Target, a sterol-binding protein from Actinomycetota: MASVQQCEQALTALAEKLAAVDPELRARYVVTRTLACRVPDLDVVFLATLNDEGIEELRRTDGKDTDGAQVRLSAASDDLLALVEGELSAPMAWATGRLKVQASPLDLLKLRALL

Starting design, a 94-residue minibinder: SLEDMTEEELEELLRFLQRRYTFLRKAKKKFIKEFYEEAGELEEELKEAGMAEEAVKEEIQMHLDLFEEMMEIFAQLERWFRREIKRVKKELGQ

Computed backbone of the complex, before any changes:
Amino acid sequence: MASVQQCEQALTALAEKLAAVDPELRARYVVTRTLACRVPDLDVVFLATLNDEGIEELRRTDGKDTDGAQVRLSAASDDLLALVEGELSAPMAWATGRLKVQASPLDLLKLRALL
Amino acid sequence: SLEDMTEEELEELLRFLQRRYTFLRKAKKKFIKEFYEEAGELEEELKEAGMAEEAVKEEIQMHLDLFEEMMEIFAQLERWFRREIKRVKKELGQ
């Protein structure tokens, strides 16, 4: 089980990676979306906004605050770290039940284009 | 490993795999339909905005390239599910 701080650091690193992407690619493929990533074993939710500047307003709340997000993800803390570090494939994590996803297919395609 | 699982665990795994495989196939059909609807709408919007025909084709082609990438992901997952379902059924003697 990873810590809340480790998960926050991993998500911050991911946000920095997206900020380094060519701004023209972000503008081409990104539609503004609210994001939630639930980490059930830590009872927390990470919230953010995806827009043409990347992932912004990354913040933590308790595990109750996901209902309004347009893209909703859920993974245990260790799996979240493995996903961000590239050790766990997101399609395979979904297939095996380690990653839960509630998003439109086109939103997922656009996010994949940036990562 | 499958060999270490009880019959009840294997049956549960099989149901899990079959439900997700069915969901995956439905998600693929939905993705194809929604992609073509949105790509067609985008093409018309760009033409109505006065974008040159060649530029419109290039923009749509970039979306088609992404579509093909996603279709490869669906294909990889479909193959994985078929293999795993076959493996679990073999262990159950089916």

The site is mostly helical. The target offers hydrophobic side chains at Pro91, Met92, Trp94, Ala95, Pro105, Leu106 and Leu109, with Arg28, Tyr29, Thr96 and Arg112 also in reach of the binder's two helices. Every structure and binding outcome here is computed, not measured.

Each candidate carries swaps in the binder and is compared with the parent sequence, the best design so far.

## Candidate 1

Problem: Does M62D/W80Y compromise predicted binding?

Solution: No, it roughly matches the parent sequence, which stays. Met62 rests against the target's Arg28, whereas Asp62 only grazes its Tyr29. The smaller Tyr80 keeps the target's Met92 and Ala95 but loses Thr96. New packing between the binder's Phe35 and the target's Leu109 may compensate.

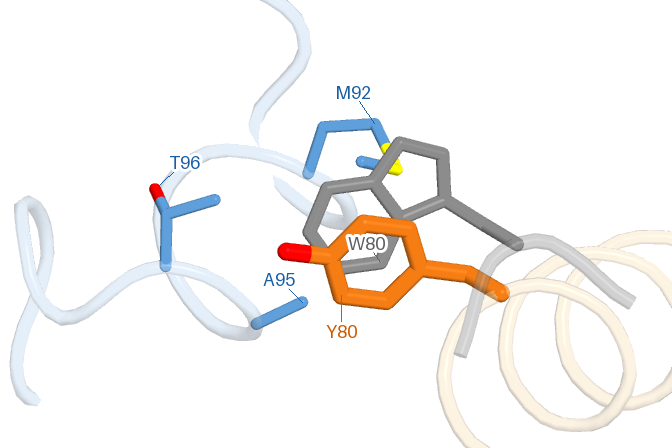
W80Y beside the target's Met92, Ala95 and Thr96, with the old side chain gray, the new one orange and target residues blue. Dashes in these pictures mark polar contacts in a single prediction; a bond that most other predictions lack is treated as absent in the text.

## Candidate 2

Problem: What is the predicted outcome of R20G/F35L?

Solution: A large reduction, with no reliable placement of the binder. Arg20 lies against the target's Trp94 and hydrogen-bonds to its backbone, a role glycine cannot fill. Phe35 only brushes the target's Leu106, so R20G is the likelier cause.

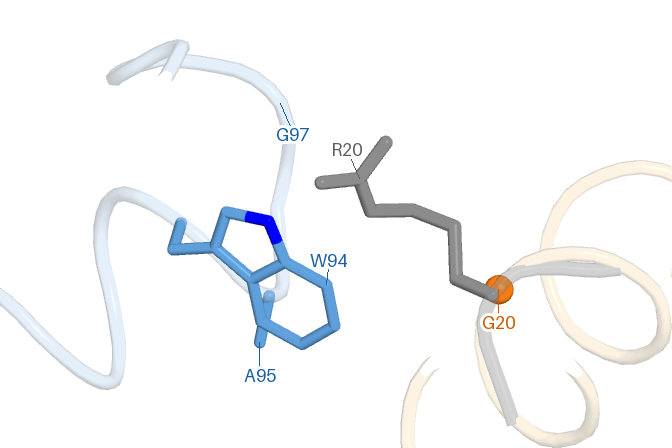
R20G, overlaid on the parent pose, near the target's Trp94, Ala95 and Gly97.

## Candidate 3

Problem: Would F16S/E59Q be preferred for engaging the target?

Solution: No, the parent sequence is predicted to bind far better. Phe16 leans on the target's Thr96 and Glu59 skims its Arg28, but neither replacement holds a steady contact. The binder shifts: its Leu77 gains the target's Met92, while Arg20 loses its hydrogen bond and Phe31 leaves the target's Pro105 and Leu109.

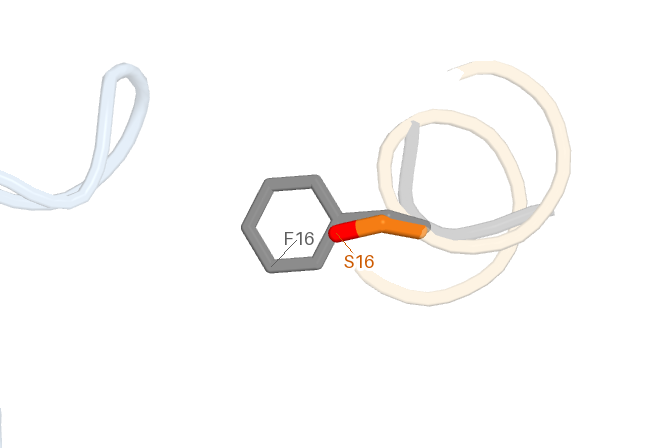
F16S, with the old binder overlaid on the new pose and no target residue close enough to draw.

## Candidate 4

Problem: Does F16N/F35K weaken modelled binding?

Solution: Yes, severely, and the pose becomes uncertain. Asparagine removes the ring that meets the target's Thr96, while lysine puts a charge near its nonpolar Leu106. Either could be costly.

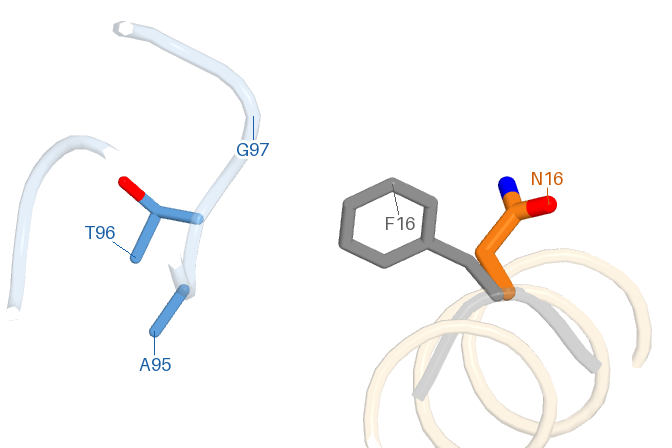
F16N, overlaid on the parent pose, near the target's Ala95, Thr96 and Gly97.

## Candidate 5

Problem: What does R20V/L66M do to predicted binding?

Solution: It falls sharply, leaving no dependable pose. Valine's side chain cannot reproduce Arg20's hydrogen bond to the target's Trp94. Leu66 nestles among the target's Tyr29, Leu109 and Ala113, and methionine preserves its hydrophobic character, so suspicion falls on R20V.

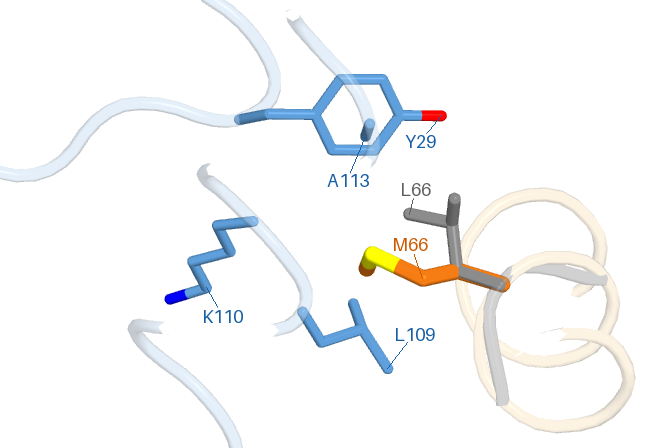
L66M, overlaid on the parent pose, among the target's Tyr29, Leu109, Lys110 and Ala113.

## Candidate 6

Problem: Would E69V/F81D be favored over the parent sequence?

Solution: No, predicted binding is far worse, without a convincing pose. Valine cannot form Glu69's salt bridge with the target's Arg112. Aspartate puts a charge where Phe81 covers the target's Trp94 and Ala95. Both plausibly hurt.

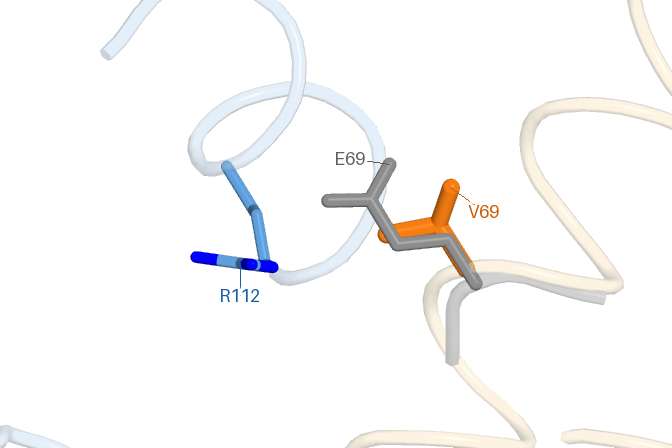
E69V, overlaid on the parent pose, beside the target's Arg112.

## Candidate 7

Problem: Does E59S/E69I compromise predicted binding?

Solution: Yes, it does. Ser59, like the glutamate before it, makes only glancing contact around the target's Arg28. Ile69 trades the salt bridge for a faint touch on the target's Leu109 and Arg112, which probably explains the decline.

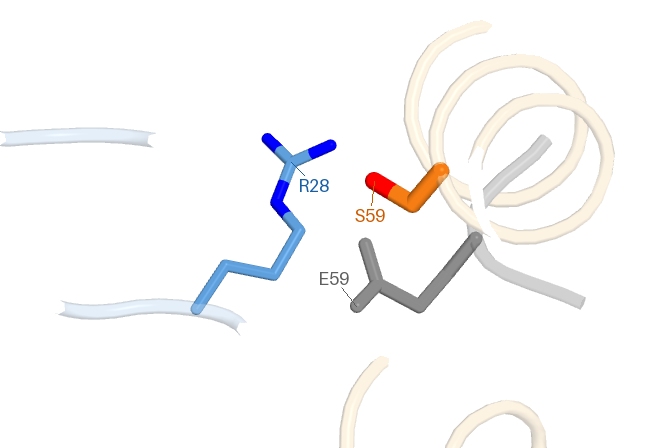
E59S beside the target's Arg28.

## Candidate 8

Problem: What is the computed outcome of R20Y/F31Y?

Solution: A steep reduction, with no trustworthy pose. Arg20 is replaced again, and Phe31, which sits on the target's Pro105, Leu106 and Leu109, acquires a hydroxyl. That polar group may suit such a greasy patch poorly.

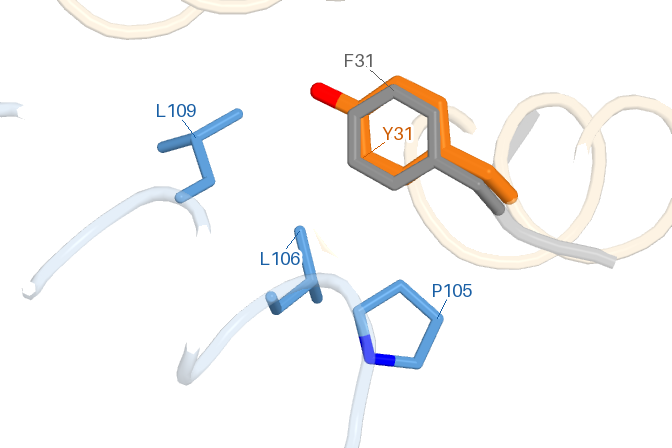
F31Y, overlaid on the parent pose, against the target's Pro105, Leu106 and Leu109.

## Candidate 9

Problem: Would E34G/E69P engage the target better?

Solution: No, it is predicted to bind far worse and finds no clear placement. Glu34 only brushes the target's Pro105 and Leu106, but Glu69 supplies the bridge to its Arg112. Glycine and proline also tend to destabilize helices, so the fold itself may suffer.

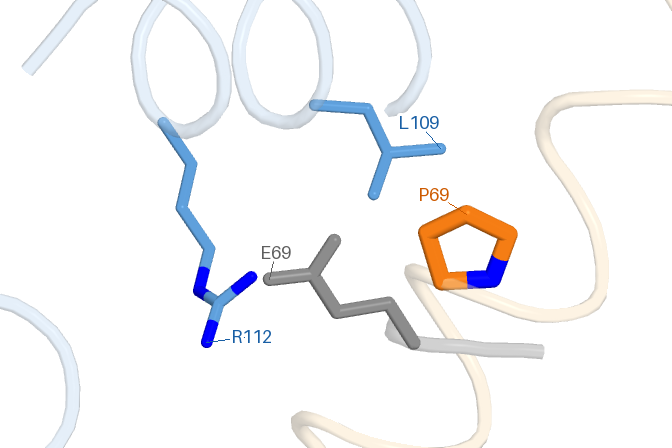
E69P near the target's Leu109 and Arg112.

## Candidate 10

Problem: Does L66M/M70I cost any predicted binding?

Solution: No, it is about level, and the parent sequence stays. Met66 keeps the target's Tyr29 and Ala113 but gives up Leu109, which Ile70 still covers and the binder's Phe74 now reaches. The binder's His63 gains a hydrogen bond to the target's Tyr29, and Phe23 replaces Phe31 against the target's Pro105. Tolerance of L66M here further implicates R20V in candidate 5.

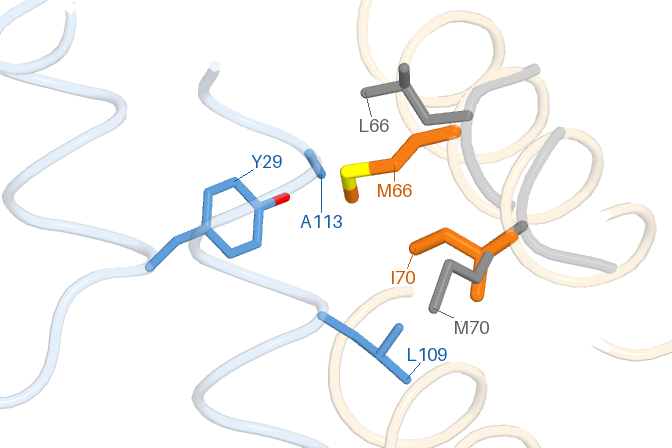
L66M/M70I, with the old binder overlaid on the new pose, near the target's Tyr29, Leu109 and Ala113.

## Candidate 11

Problem: What outcome is predicted for R20F/E59K?

Solution: A large drop, and an unresolved pose. Phenylalanine offers bulk but no side-chain hydrogen bond to the target's Trp94. Lys59 may also be repelled by the target's Arg28.

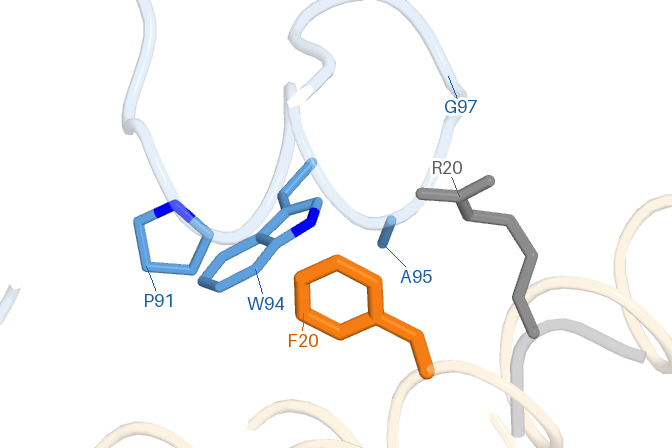
R20F near the target's Pro91, Trp94, Ala95 and Gly97.

## Candidate 12

Problem: Would F16R/L66F be the preferred binder?

Solution: No, the prediction strongly favors the parent sequence and cannot place this candidate reliably. Arginine replaces the ring against the target's Thr96 with a flexible, charged chain. Phe66 may crowd the target's Tyr29, Leu109 and Ala113.

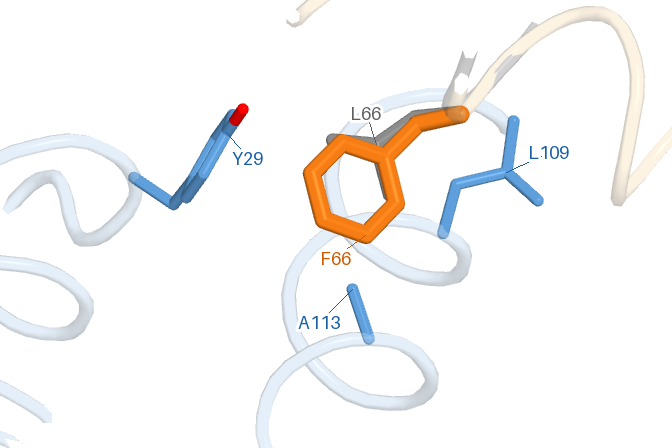
L66F among the target's Tyr29, Leu109 and Ala113.

## Candidate 13

Problem: Does R20T/L66F impair modelled binding?

Solution: Yes, heavily, with no credible pose. Threonine can hydrogen-bond, but is probably too short to reach the target's Trp94 backbone. Phe66 again accompanies another suspect swap, so its own cost is unknown.

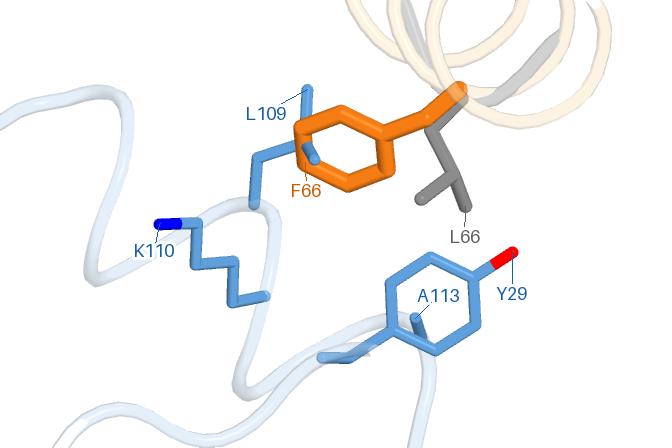
L66F, overlaid on the parent pose, among the target's Tyr29, Leu109, Lys110 and Ala113.

## Candidate 14

Problem: What is the predicted effect of R20Y/I73L?

Solution: A reduction. Tyr20 settles on the target's Thr96 and Gly97, without the hydrogen bond to Trp94. Leu73 keeps the target's Pro91 but loses Arg112. The binder's Ala27, Glu34 and Phe35 gain packing, while its Phe31 and Trp80 lose some. The milder decline suggests that F31Y adds to the damage in candidate 8.

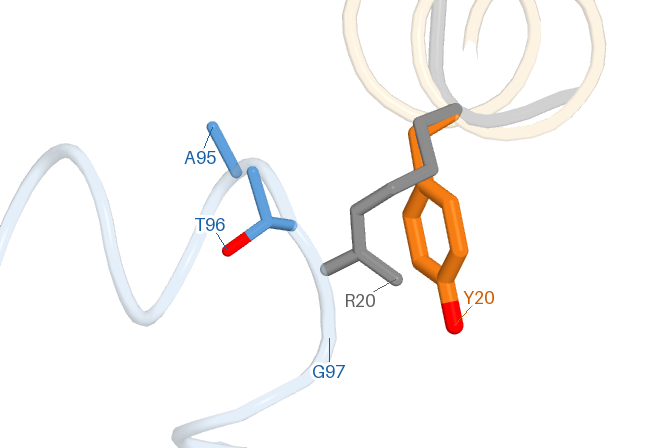
R20Y, with the old binder overlaid on the new pose, near the target's Ala95, Thr96 and Gly97.

## Candidate 15

Problem: Would G40A/K90A be preferred for engaging the target?

Solution: Yes, it is predicted to bind better and becomes the parent sequence. Neither position steadily touches the target before or after, so their contacts do not explain the gain. Alanine favors helices, especially compared with glycine, and may steady the binder.

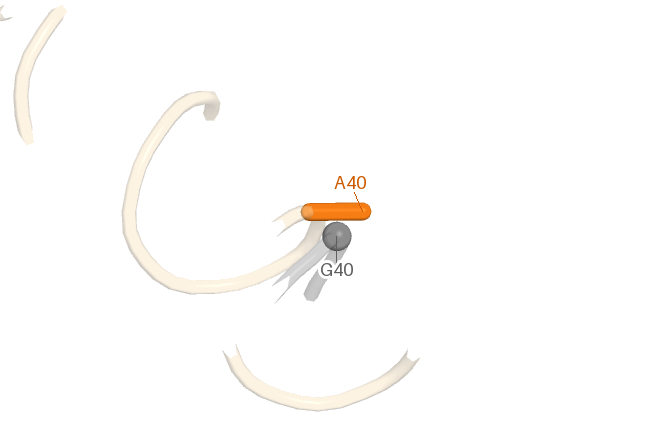
G40A, with no target residue close enough to draw.

## Candidate 16

Problem: Does E34V/R82E compromise predicted binding relative to the new parent sequence?

Solution: No, it is an improvement and is carried forward. Glu34 grazes the target's Leu106, whereas the nonpolar Val34 packs against its Pro105. Position 82 has no steady target contact with either residue.

The pose shifts. Arg20 adds a hydrogen bond to the target's Ala95 backbone and moves its packing from the target's Trp94 to Thr96, while the binder's Ala27 meets that tryptophan. The binder's Phe31 leaves the target's Leu106, and Glu59 loses a salt bridge to the target's Arg28. Val34's fit may help, but neither swap is tested alone.

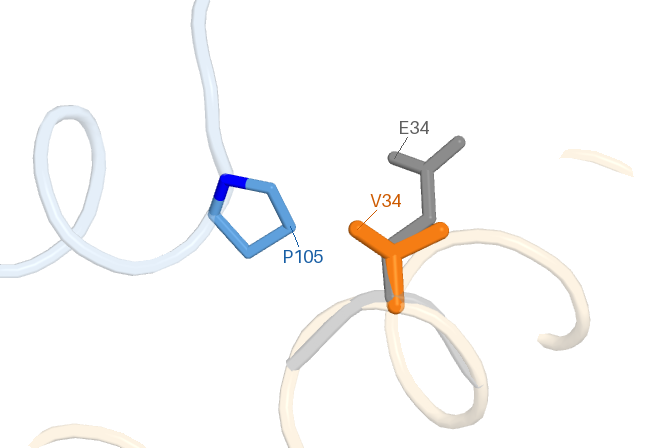
E34V, with the old binder overlaid on the new pose, beside the target's Pro105.

## What this target wants

The best design carries E34V/G40A/R82E/K90A. It has a confidently modelled interface and is predicted to bind far better than the start.

Final sequence: SLEDMTEEELEELLRFLQRRYTFLRKAKKKFIKVFYEEAAELEEELKEAGMAEEAVKEEIQMHLDLFEEMMEIFAQLERWFEREIKRVKAELGQ

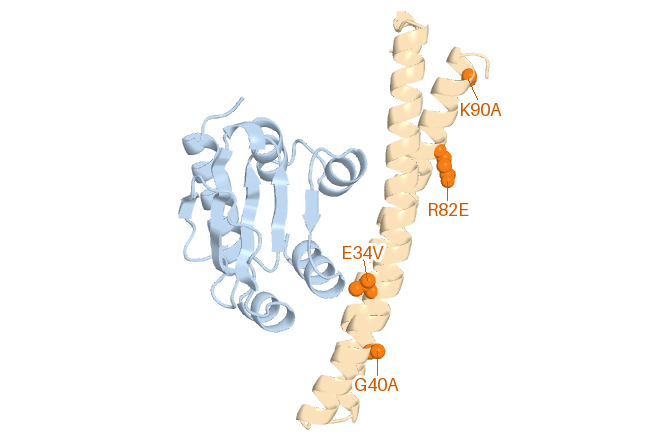
The final complex, target pale blue and binder pale orange, with side chains that differ from the start as orange spheres.

The predictions favor broad hydrophobic coverage. The binder's Phe23, Leu24, Ala27, Phe74 and Leu77 surround the target's Trp94, with Phe16, Trp80 and Phe81 on the target's Thr96, Met92 and Ala95, respectively. The binder's Phe31, Val34, Phe35, Leu66 and Met70 cover the target's Pro105, Leu106 and Leu109 patch.

They also favor two polar anchors: the binder's Arg20 reaching the target's backbone at Trp94 and Ala95, and its Glu69 pairing with the target's Arg112. In the final model, the binder's Glu38 adds hydrogen bonds to the target's Ser104 and Leu106 backbone.

Every candidate replacing Phe16, Arg20 or Glu69 fares worse, though always alongside a second swap. The predictions likewise caution against polar groups at binder positions 31, 35 and 81, a ring at 66, and glycine or proline within the helices. They leave room for modest hydrophobic exchanges at 66 and 70, tyrosine at 80, and helix-friendly alanines away from the interface.